# Fitting a nanobody to a bacterial toxin

The site on this bacterial toxin poses a mixed chemical problem. Its strands and loops offer hydrophobic side chains and exposed backbone, while its helices carry lysine and arginine. A binder has to cover the greasy parts without stranding polar groups away from water. Here a 125-residue nanobody is mutated step by step, each variant built on and compared with the best design so far. None of these binders was made or assayed; all structures and binding effects are predictions.

Target sequence: MPPPKIYNWNADKNQLLLKERGISFERIVFEISLGNELDVVLHPNQEKYPGQMISMVEVDGYICAVPFVETDSEIFLKTIIPSRKATKTYRSKS

Starting nanobody: QVQLQESGGGLVQAGGSLRLSCAASGRPFTILIMGWFRKAPGKEREFVAAIAWSRGDTYYADSVKGRFAFSRDNAKNTVYLQMNSLKPEDTAVYYCVAEVMFIDDDDEVDIKDYWGQGTQVTVSS

Modelled complex:
């Protein structure tokens, strides 16, 4: 079993997300630990964001797109994008 | 914004084979699902085969299972449908379809369906 990677993020961004969107990276990590990461896909813009991935995480009935970059030891969460369109899409698949 | 280009249709005798191709191109996108539907005269549009892109799971309609094989080239955003043991009942216009995701500079997620123009497959008895 490979060792689990550490989640990390910019602390100021986390504070802003909590204030403006009501959701934090800690909540995202919690939901992933419960098995609520429904999909992991490439970021559409690989020229601007090479290697960046998107985690599709269910939180409180919504789907959040969570861009991240990954190293051998770390998953660095970039932001949290709640999305009505992603919510509709992933609910229709379940 | 995204274009799907099908190729590979044509006329073939029953028992024969054809290979369809569909390439997706356009603005930066990520494929979520890609696959094929078909429409025969006097019938409703019918699901044929699809792949959930990131997981690689493939799905087939019962009517084509065992005869059609789906494959892909991730580097080219291209899917292939190998159609073997073709029957007159397989005669239809085959449409490539893709569900894709965009994320713009404002961190807005958009998910849209795109359809190709269709390619005619005709299986003579």
């Amino acid at each position: 079993m490979p060792p689990p990677k550490i989640y990390n993020w910019n602390a100021d961004k986390n504070q802003l997300l909590l204030k403006e969107r009501g959701i934090s990276f800690e909540r995202i990590v919690f939901e992933i630990s419960l098995g609520n990461e429904l999909d992991v896909v490439l970021h559409p813009n690989q020229e601007k964001y090479p290697g960046q991935m998107i985690s599709m995480v269910e939180v409180d009935g919504y789907i959040c797109a969570v861009p991240f970059v990954e190293t051998d030891s770390e998953i660095f969460l970039k932001t949290i994008i709640p999305s009505r369109k992603a919510t509709k899409t992933y609910r229709s698949k379940s | 914004q995204v274009q799907l280009q099908e190729s590979g249709g044509g006329l073939v005798q029953a028992g024969g084979s054809l290979r369809l191709s569909c390439a997706a191109s356009g603005r930066p996108f990520t494929i979520l699902i890609m696959g094929w539907f078909r429409k025969a005269p006097g019938k409703e549009r019918e699901f044929v085969a699809a792949i959930a892109w990131s997981r690689g799971d493939t799905y087939y309609a019962d009517s084509v299972k065992g005869r059609f094989a789906f494959s892909r080239d991730n580097a080219k955003n291209t899917v292939y449908l190998q159609m073997n043991s073709l029957k007159p009942e397989d005669t239809a216009v085959y449409y490539c379809v893709a569900e894709v995701m965009f994320i713009d500079d404002d961190d807005e997620v958009d998910i849209k369906d795109y359809w190709g123009q269709g390619t005619q497959v005709t299986v003579s008895s």

Numbering runs sequentially along each chain, not by an antibody scheme. Every mutation is in the binder.

## 1. p.Glu99Thr

Problem: Is complex formation favoured or disfavoured by p.Glu99Thr in CDR3?

Solution: Favoured, the prediction says. Glu99 forms a salt bridge with target Lys93, whereas threonine makes no steady contact. Binder Ile111, meanwhile, gains packing on target Lys85. The bridge may not repay the cost of stripping water from the glutamate, though the contacts alone do not explain the gain. Thr99 is carried forward.

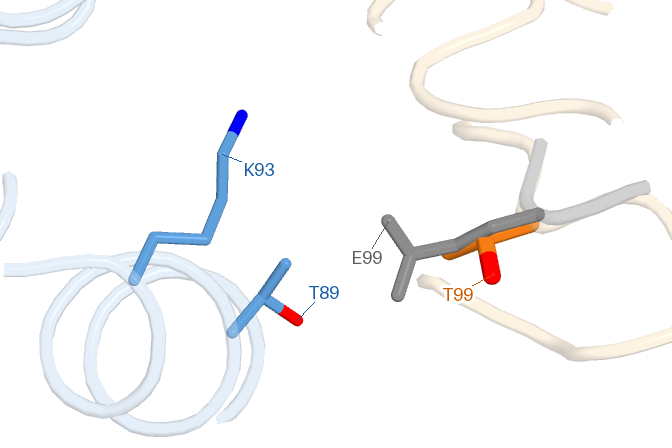
p.Glu99Thr beside target Thr89 and Lys93, with the old side chain gray, the new one orange and target residues blue. In every panel, a dashed line is a polar contact in that particular model; a bond that most other predictions lack is treated as absent in the text.

## 2. p.Leu32Asn and p.Phe102Ile

Problem: Does the variant with p.Leu32Asn in CDR1 and p.Phe102Ile in CDR3 gain or lose affinity?

Solution: It loses a great deal of predicted affinity, and no reliable binding geometry emerges. Leu32 only grazes target Val41, Thr89 and Tyr90, and Phe102 grazes target Pro44. Such light contacts hardly explain the collapse; either residue might help shape its loop.

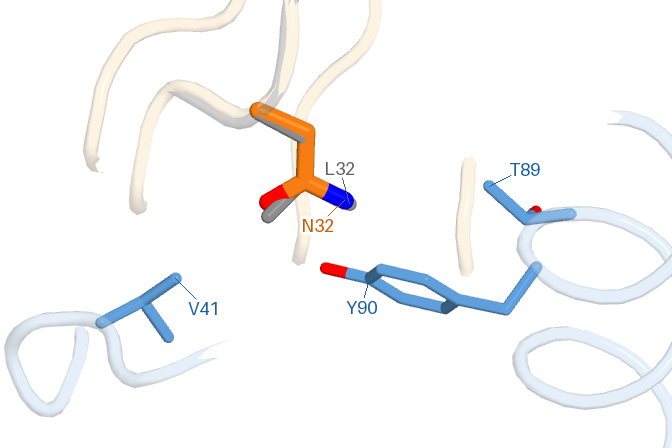
p.Leu32Asn, laid onto the earlier design's pose, near target Val41, Thr89 and Tyr90.

## 3. p.Ile103Thr and p.Asp110Arg

Problem: Is it true that p.Ile103Thr and p.Asp110Arg, both in CDR3, would leave binding unaffected?

Solution: No, predicted binding drops sharply, and the model cannot place the binder with confidence. Ile103 ordinarily packs on target Pro44 and Ile54, and Asp110 pairs with target Lys85. Threonine offers less hydrophobic surface and arginine reverses the charge, so either could be responsible.

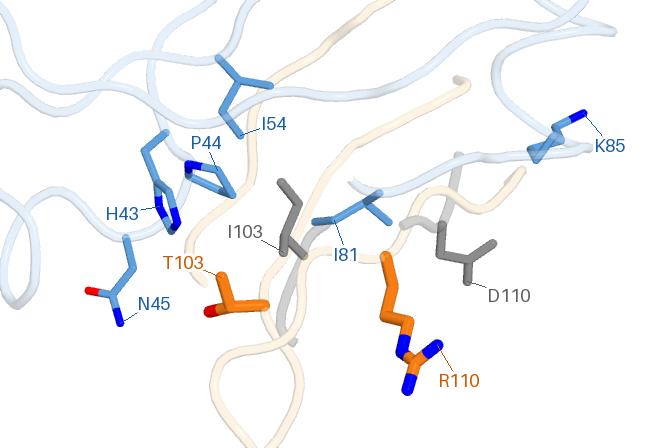
p.Ile103Thr and p.Asp110Arg, with target residues including Pro44, Ile54 and Lys85.

## 4. p.Asp107Leu and p.Ile111Lys

Problem: After p.Asp107Leu and p.Ile111Lys in CDR3, does the nanobody bind more or less avidly?

Solution: Far less avidly in the model, with no trustworthy pose. Asp107 had rested on target Ile81, and Ile111 on target Lys85 and Ala86. Removing an acid and adding a base plausibly suits this lysine-bearing surface poorly.

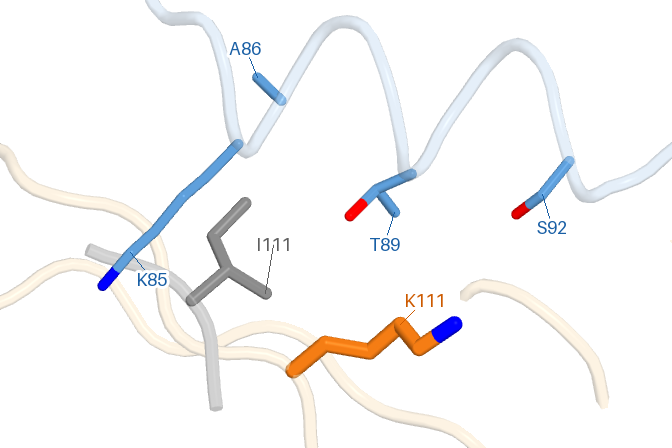
p.Ile111Lys near target Lys85, Ala86 and Thr89.

## 5. p.Ile103Glu and p.Ile111Gly

Problem: Would p.Ile103Glu and p.Ile111Gly tighten or loosen the grip?

Solution: They are predicted to loosen it greatly, leaving the pose uncertain. Glutamate brings a charge to the position facing target Pro44 and Ile54, while glycine deletes the side chain that lay against target Lys85 and Ala86. Both sacrifice hydrophobic packing, and their shares cannot be separated.

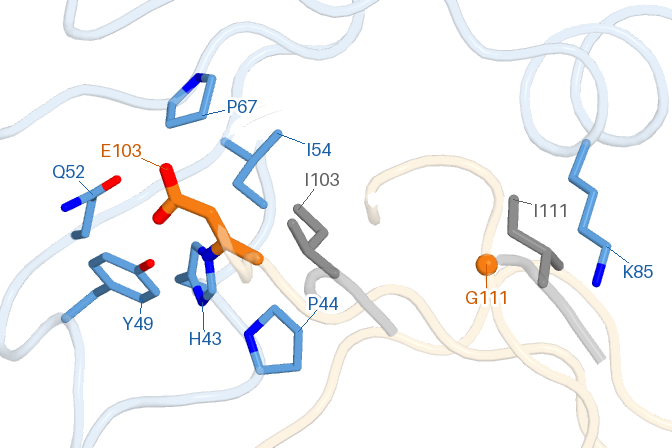
p.Ile103Glu and p.Ile111Gly, with target residues including Pro44, Ile54 and Lys85.

## 6. p.Phe29Leu and p.Thr30Ser

Problem: Do p.Phe29Leu and p.Thr30Ser in CDR1 favour or disfavour the complex?

Solution: They strongly disfavour the modelled complex. Ser30 keeps threonine's hydrogen bond to the backbone of target Leu42 and its packing on Pro44, but lacks the methyl group and loses Val41. Leu29 gives up a slight touch on target Pro44.

Binder Leu32 settles onto target Val41 and Tyr90, but binder Pro28, Ser54 and Met101 lose their contacts with target Asn45, Asp39 and Pro44, respectively. Trimming this loop seems to disturb the wider fit.

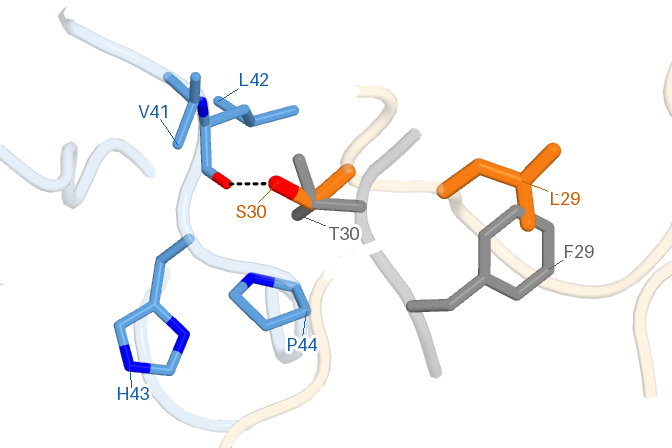
p.Thr30Ser and p.Phe29Leu beside target Val41, Leu42, His43 and Pro44.

## 7. p.Asp110Asn

Problem: Does p.Asp110Asn gain or lose affinity against the best design so far?

Solution: It loses computed affinity. Asparagine still packs on target Lys85 and hydrogen-bonds to it, but cannot form a salt bridge. Binder Ile111 also slips off that lysine, and binder Asp105 loses its bridge to target Lys48. Since this lone mutation nearly preserves shape, the charge appears to matter.

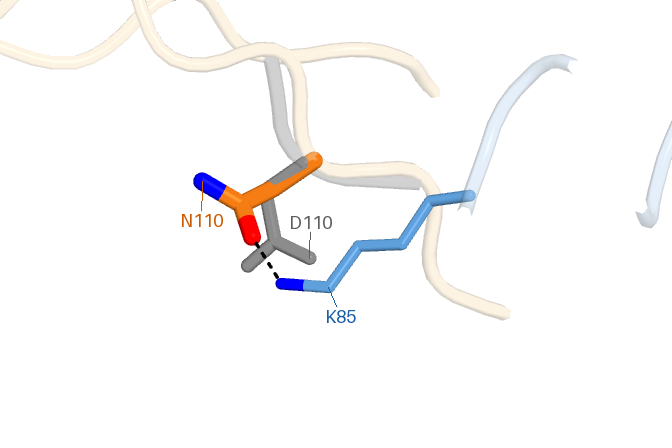
p.Asp110Asn next to target Lys85.

## 8. p.Ser54Thr

Problem: Is binding indifferent to p.Ser54Thr in CDR2?

Solution: No, it is expected to weaken. Serine hydrogen-bonds to target Asp39; threonine instead packs on target Val40 and bonds to its backbone. The branched side chain may fit this strand less comfortably, though the exchange of contacts does not settle why.

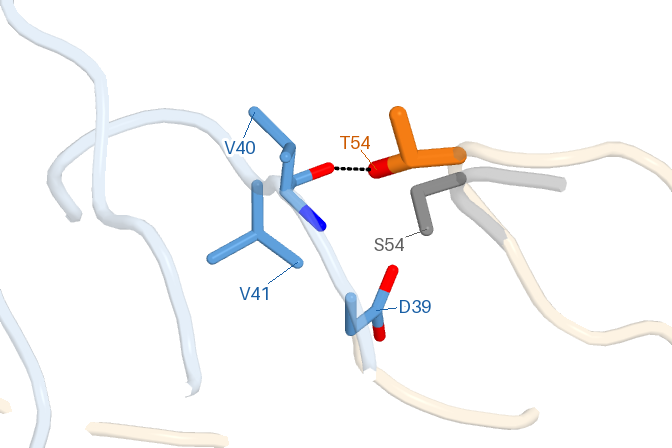
p.Ser54Thr beside target Asp39, Val40 and Val41.

## 9. p.Ile103Met and p.Asp107Glu

Problem: With p.Ile103Met and p.Asp107Glu, is the target bound more or less avidly?

Solution: More avidly, according to the model. Met103 keeps isoleucine's contacts with target Pro44 and Ile54 and extends to His43, Pro67 and Ile81. Glu107 only brushes target Arg21 and Ile81, where aspartate packed on Ile81. A long, flexible hydrophobic side chain plausibly fills this patch better, though methionine is not tried alone. Both mutations are kept.

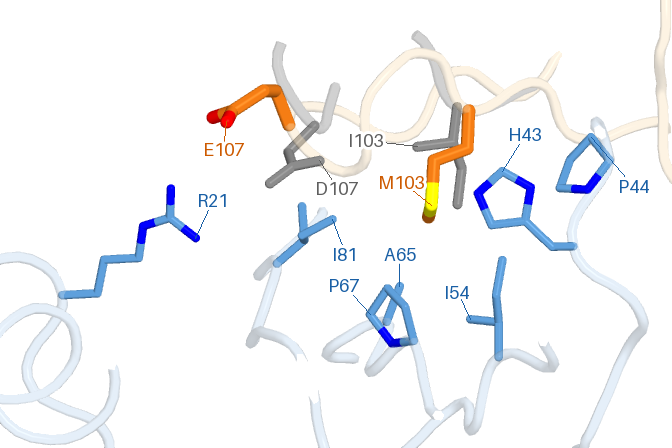
p.Ile103Met and p.Asp107Glu among target Arg21, His43, Pro44, Ile54, Pro67 and Ile81.

## 10. p.Pro28Thr and p.Leu32Val

Problem: Do p.Pro28Thr and p.Leu32Val in CDR1 tighten or loosen the hold?

Solution: The computed hold is much looser. Thr28 packs on target Pro44 and Asn45, which proline now only skims, and binder Met101 gains target Val41 and Met56. Val32 grazes target Asp39 and Tyr90, losing leucine's touch on Val41 and Thr89. The added packing does not account for the result; altered loop shape might.

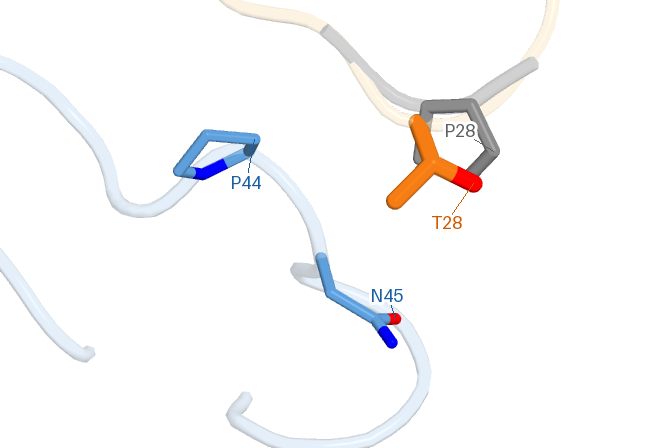
p.Pro28Thr beside target Pro44 and Asn45.

## 11. p.Leu32Phe and p.Ile33Asp

Problem: Is association favoured or disfavoured by p.Leu32Phe and p.Ile33Asp in CDR1?

Solution: Heavily disfavoured in the prediction. Phe32 packs on target Val41, Met56 and Tyr90, and Asp33 forms a salt bridge with target Lys93, where isoleucine by now has no steady contact. Both look attractive, so the contacts leave the loss unexplained.

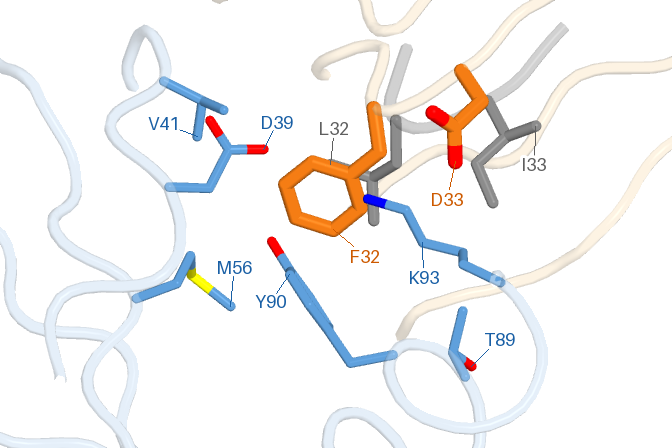
p.Leu32Phe and p.Ile33Asp, with target residues including Val41, Met56, Tyr90 and Lys93.

## 12. p.Arg55His and p.Val109Thr

Problem: Is affinity gained or lost with p.Arg55His in CDR2 and p.Val109Thr in CDR3?

Solution: Much predicted affinity is lost. His55 hydrogen-bonds to target Asp39 and the Leu38 backbone, residues that arginine only brushes. Thr109 still grazes target Ile81 and Ser83 but leaves Ala65. Losing a positive charge near an aspartate, or putting a hydroxyl near nonpolar surface, may outweigh the new bonds.

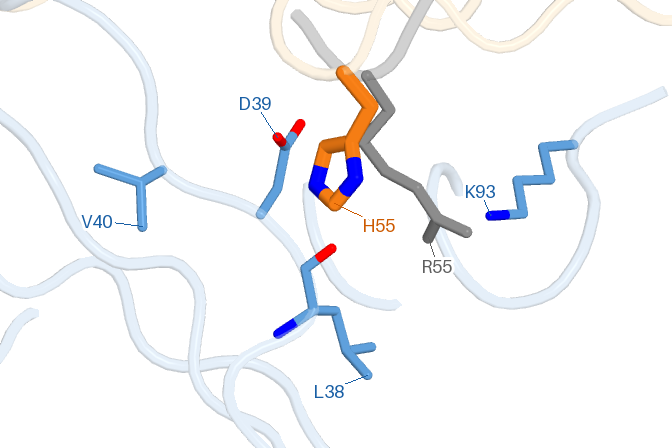
p.Arg55His near target Leu38, Asp39 and Val40.

## 13. p.Arg55Gln and p.Asp110Glu

Problem: Would p.Arg55Gln and p.Asp110Glu leave binding as it is?

Solution: No, modelled binding falls. Gln55 hydrogen-bonds to the backbone of target Leu38, and binder Met101 gains target Met56, but Glu110 loses the salt bridge to target Lys85. This suggests that the bridge needs aspartate's length as well as its charge, although removing arginine may also cost something.

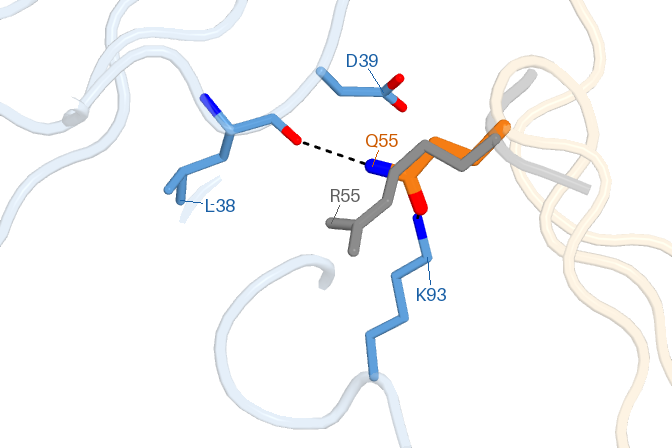
p.Arg55Gln near target Leu38, Asp39 and Lys93.

## 14. p.Pro28Asp and p.Asp105Glu

Problem: After p.Pro28Asp in CDR1 and p.Asp105Glu in CDR3, is binding more or less avid?

Solution: Apparently neither; the prediction hardly moves. Asp28 skims target Pro44 and Asn45 as proline does, and Glu105 trades a salt bridge with target Lys48 for a faint touch. Both positions seem peripheral. Neither mutation is kept.

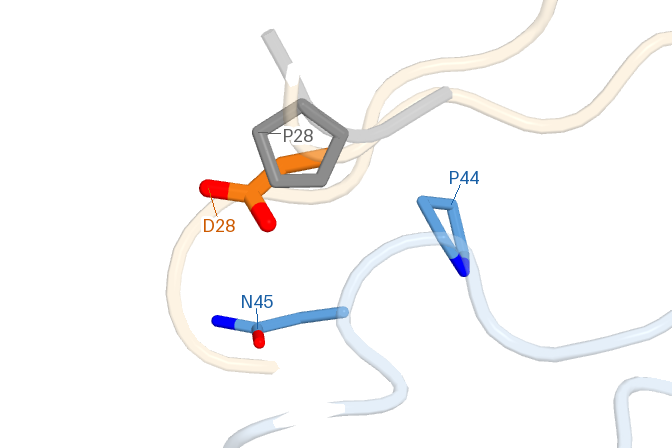
p.Pro28Asp beside target Pro44 and Asn45.

## 15. p.Phe29Trp and p.Val109Leu

Problem: Would p.Phe29Trp and p.Val109Leu tighten or loosen the grip?

Solution: Neither, by this prediction. Trp29 grazes target Pro44 just as phenylalanine does. Leu109 packs on target Ser83 but loses valine's light touch on Ala65 and Ile81, while binder Arg55 settles against target Asp39. The extra bulk seems tolerated but unrewarded, and the best design so far stands.

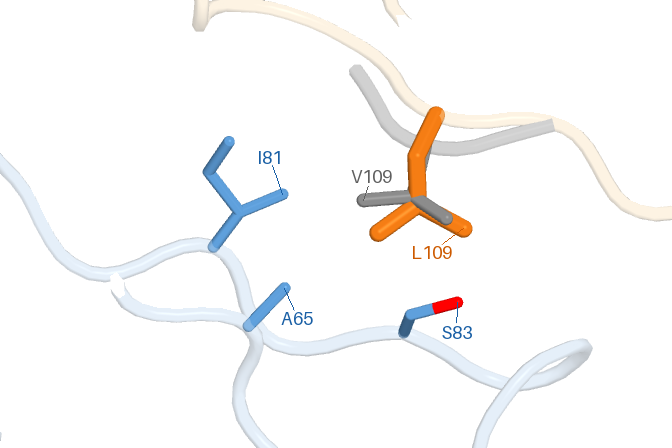
p.Val109Leu near target Ala65, Ile81 and Ser83.

## 16. p.Leu32Ile and p.Asp110Trp

Problem: Is complex formation favoured or disfavoured by p.Leu32Ile and p.Asp110Trp?

Solution: Disfavoured, as computed. Ile32 still brushes target Val41 and Tyr90, but Trp110 finds no steady contact to replace the bridge with target Lys85. Binder Met101 gains target Val41 and Met56, apparently without compensating. The lost bridge is a likely contributor, given step 7.

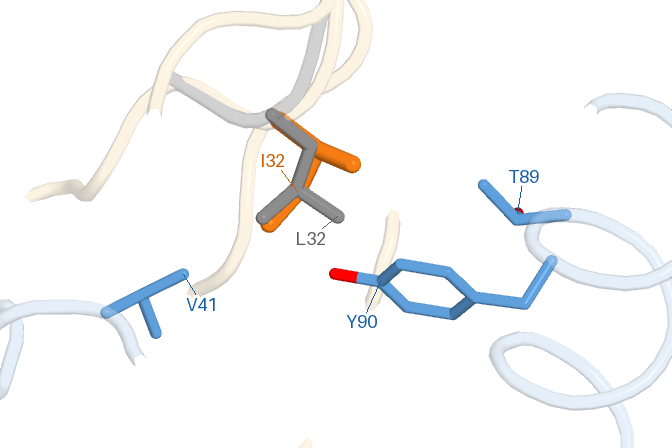
p.Leu32Ile near target Val41, Thr89 and Tyr90.

## 17. p.Ser54Asp and p.Asp106Glu

Problem: Does the variant with p.Ser54Asp in CDR2 and p.Asp106Glu in CDR3 gain or lose affinity?

Solution: Neither; predicted affinity is roughly conserved. Asp54 packs on target Val41 but puts a like charge beside Asp39, serine's former partner. Glu106 swaps a hydrogen bond to target His43 and a salt bridge with Lys78 for packing and hydrogen bonding with Tyr49. Binder Glu107 picks up target Thr79, and binder Met101 picks up target Met56. Gains and losses may cancel, and the pair is not kept.

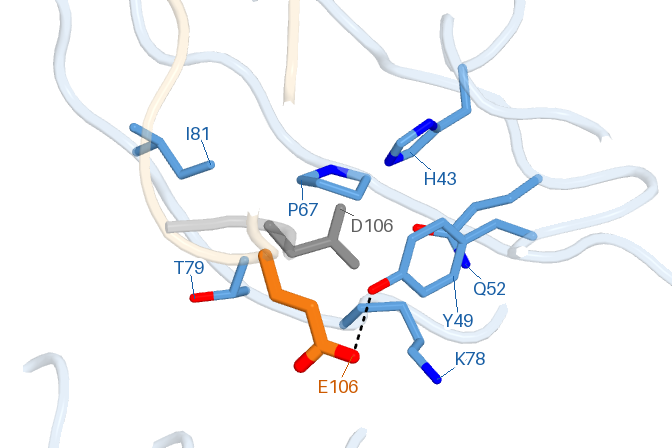
p.Asp106Glu, with target residues including His43, Tyr49 and Lys78.

## 18. p.Ile33Asp and p.Val109Ile

Problem: Is it true that p.Ile33Asp and p.Val109Ile would leave binding unaffected?

Solution: No, predicted binding rises. Asp33 packs on target Lys93 and forms a salt bridge with it, while Ile109 turns valine's light touches on target Ala65 and Ser83 into packing. Binder Glu107 gains a hydrogen bond to target Thr79, though binder Met103 releases target Ile81.

Either mutation could drive the gain, and both are kept. Asp33 also appears in step 11, which points to Phe32 as the likelier trouble there.

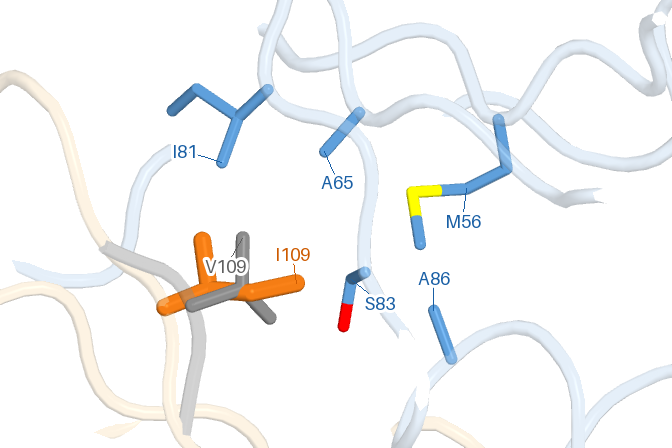
p.Val109Ile among target Met56, Ala65, Ile81, Ser83 and Ala86.

## What this target wants

The best design overall comes from step 18 and carries p.Ile33Asp, p.Glu99Thr, p.Ile103Met, p.Asp107Glu and p.Val109Ile. Its modelled interface is confident, and it is predicted to bind far better than the starting nanobody.

Final nanobody: QVQLQESGGGLVQAGGSLRLSCAASGRPFTILDMGWFRKAPGKEREFVAAIAWSRGDTYYADSVKGRFAFSRDNAKNTVYLQMNSLKPEDTAVYYCVATVMFMDDDEEIDIKDYWGQGTQVTVSS

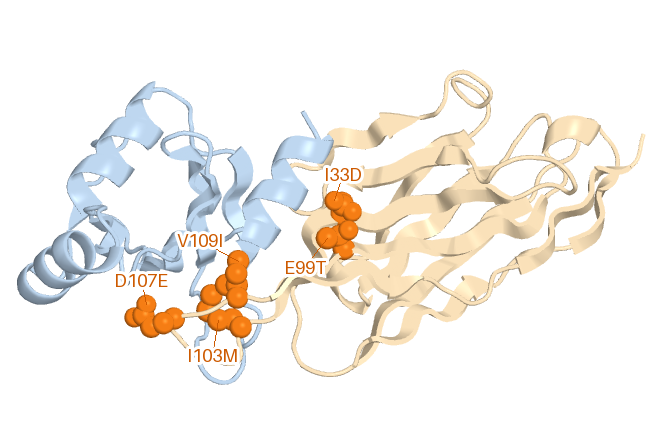
The whole final complex, with the target pale blue, the binder pale orange and side chains that differ from the start as orange spheres.

The predictions favour hydrophobic side chains along CDR3: Met103 against target His43, Pro44, Ile54 and Pro67, Ile109 against target Ala65 and Ser83, and Ile111 against target Lys85 and Ala86. Around these they favour well-placed acids: Asp110 for target Lys85, Asp33 for target Lys93, and Glu107, which in the final model bridges to target Lys13 and Arg21. Position 99 does better with threonine than with glutamate.

Along the target's strand, they favour keeping binder Thr30 on the Leu42 backbone, a small Ser54 by Val40, and Arg55, which ends up paired with Asp39.

The predictions discourage polar residues at binder positions 103 and 109, lysine or glycine at 111, and replacing Leu32 or Asp110, although most of that evidence comes from paired mutations. Leu32 is a useful caution: it makes little contact with the target, yet every variant that replaces it is predicted to bind less well.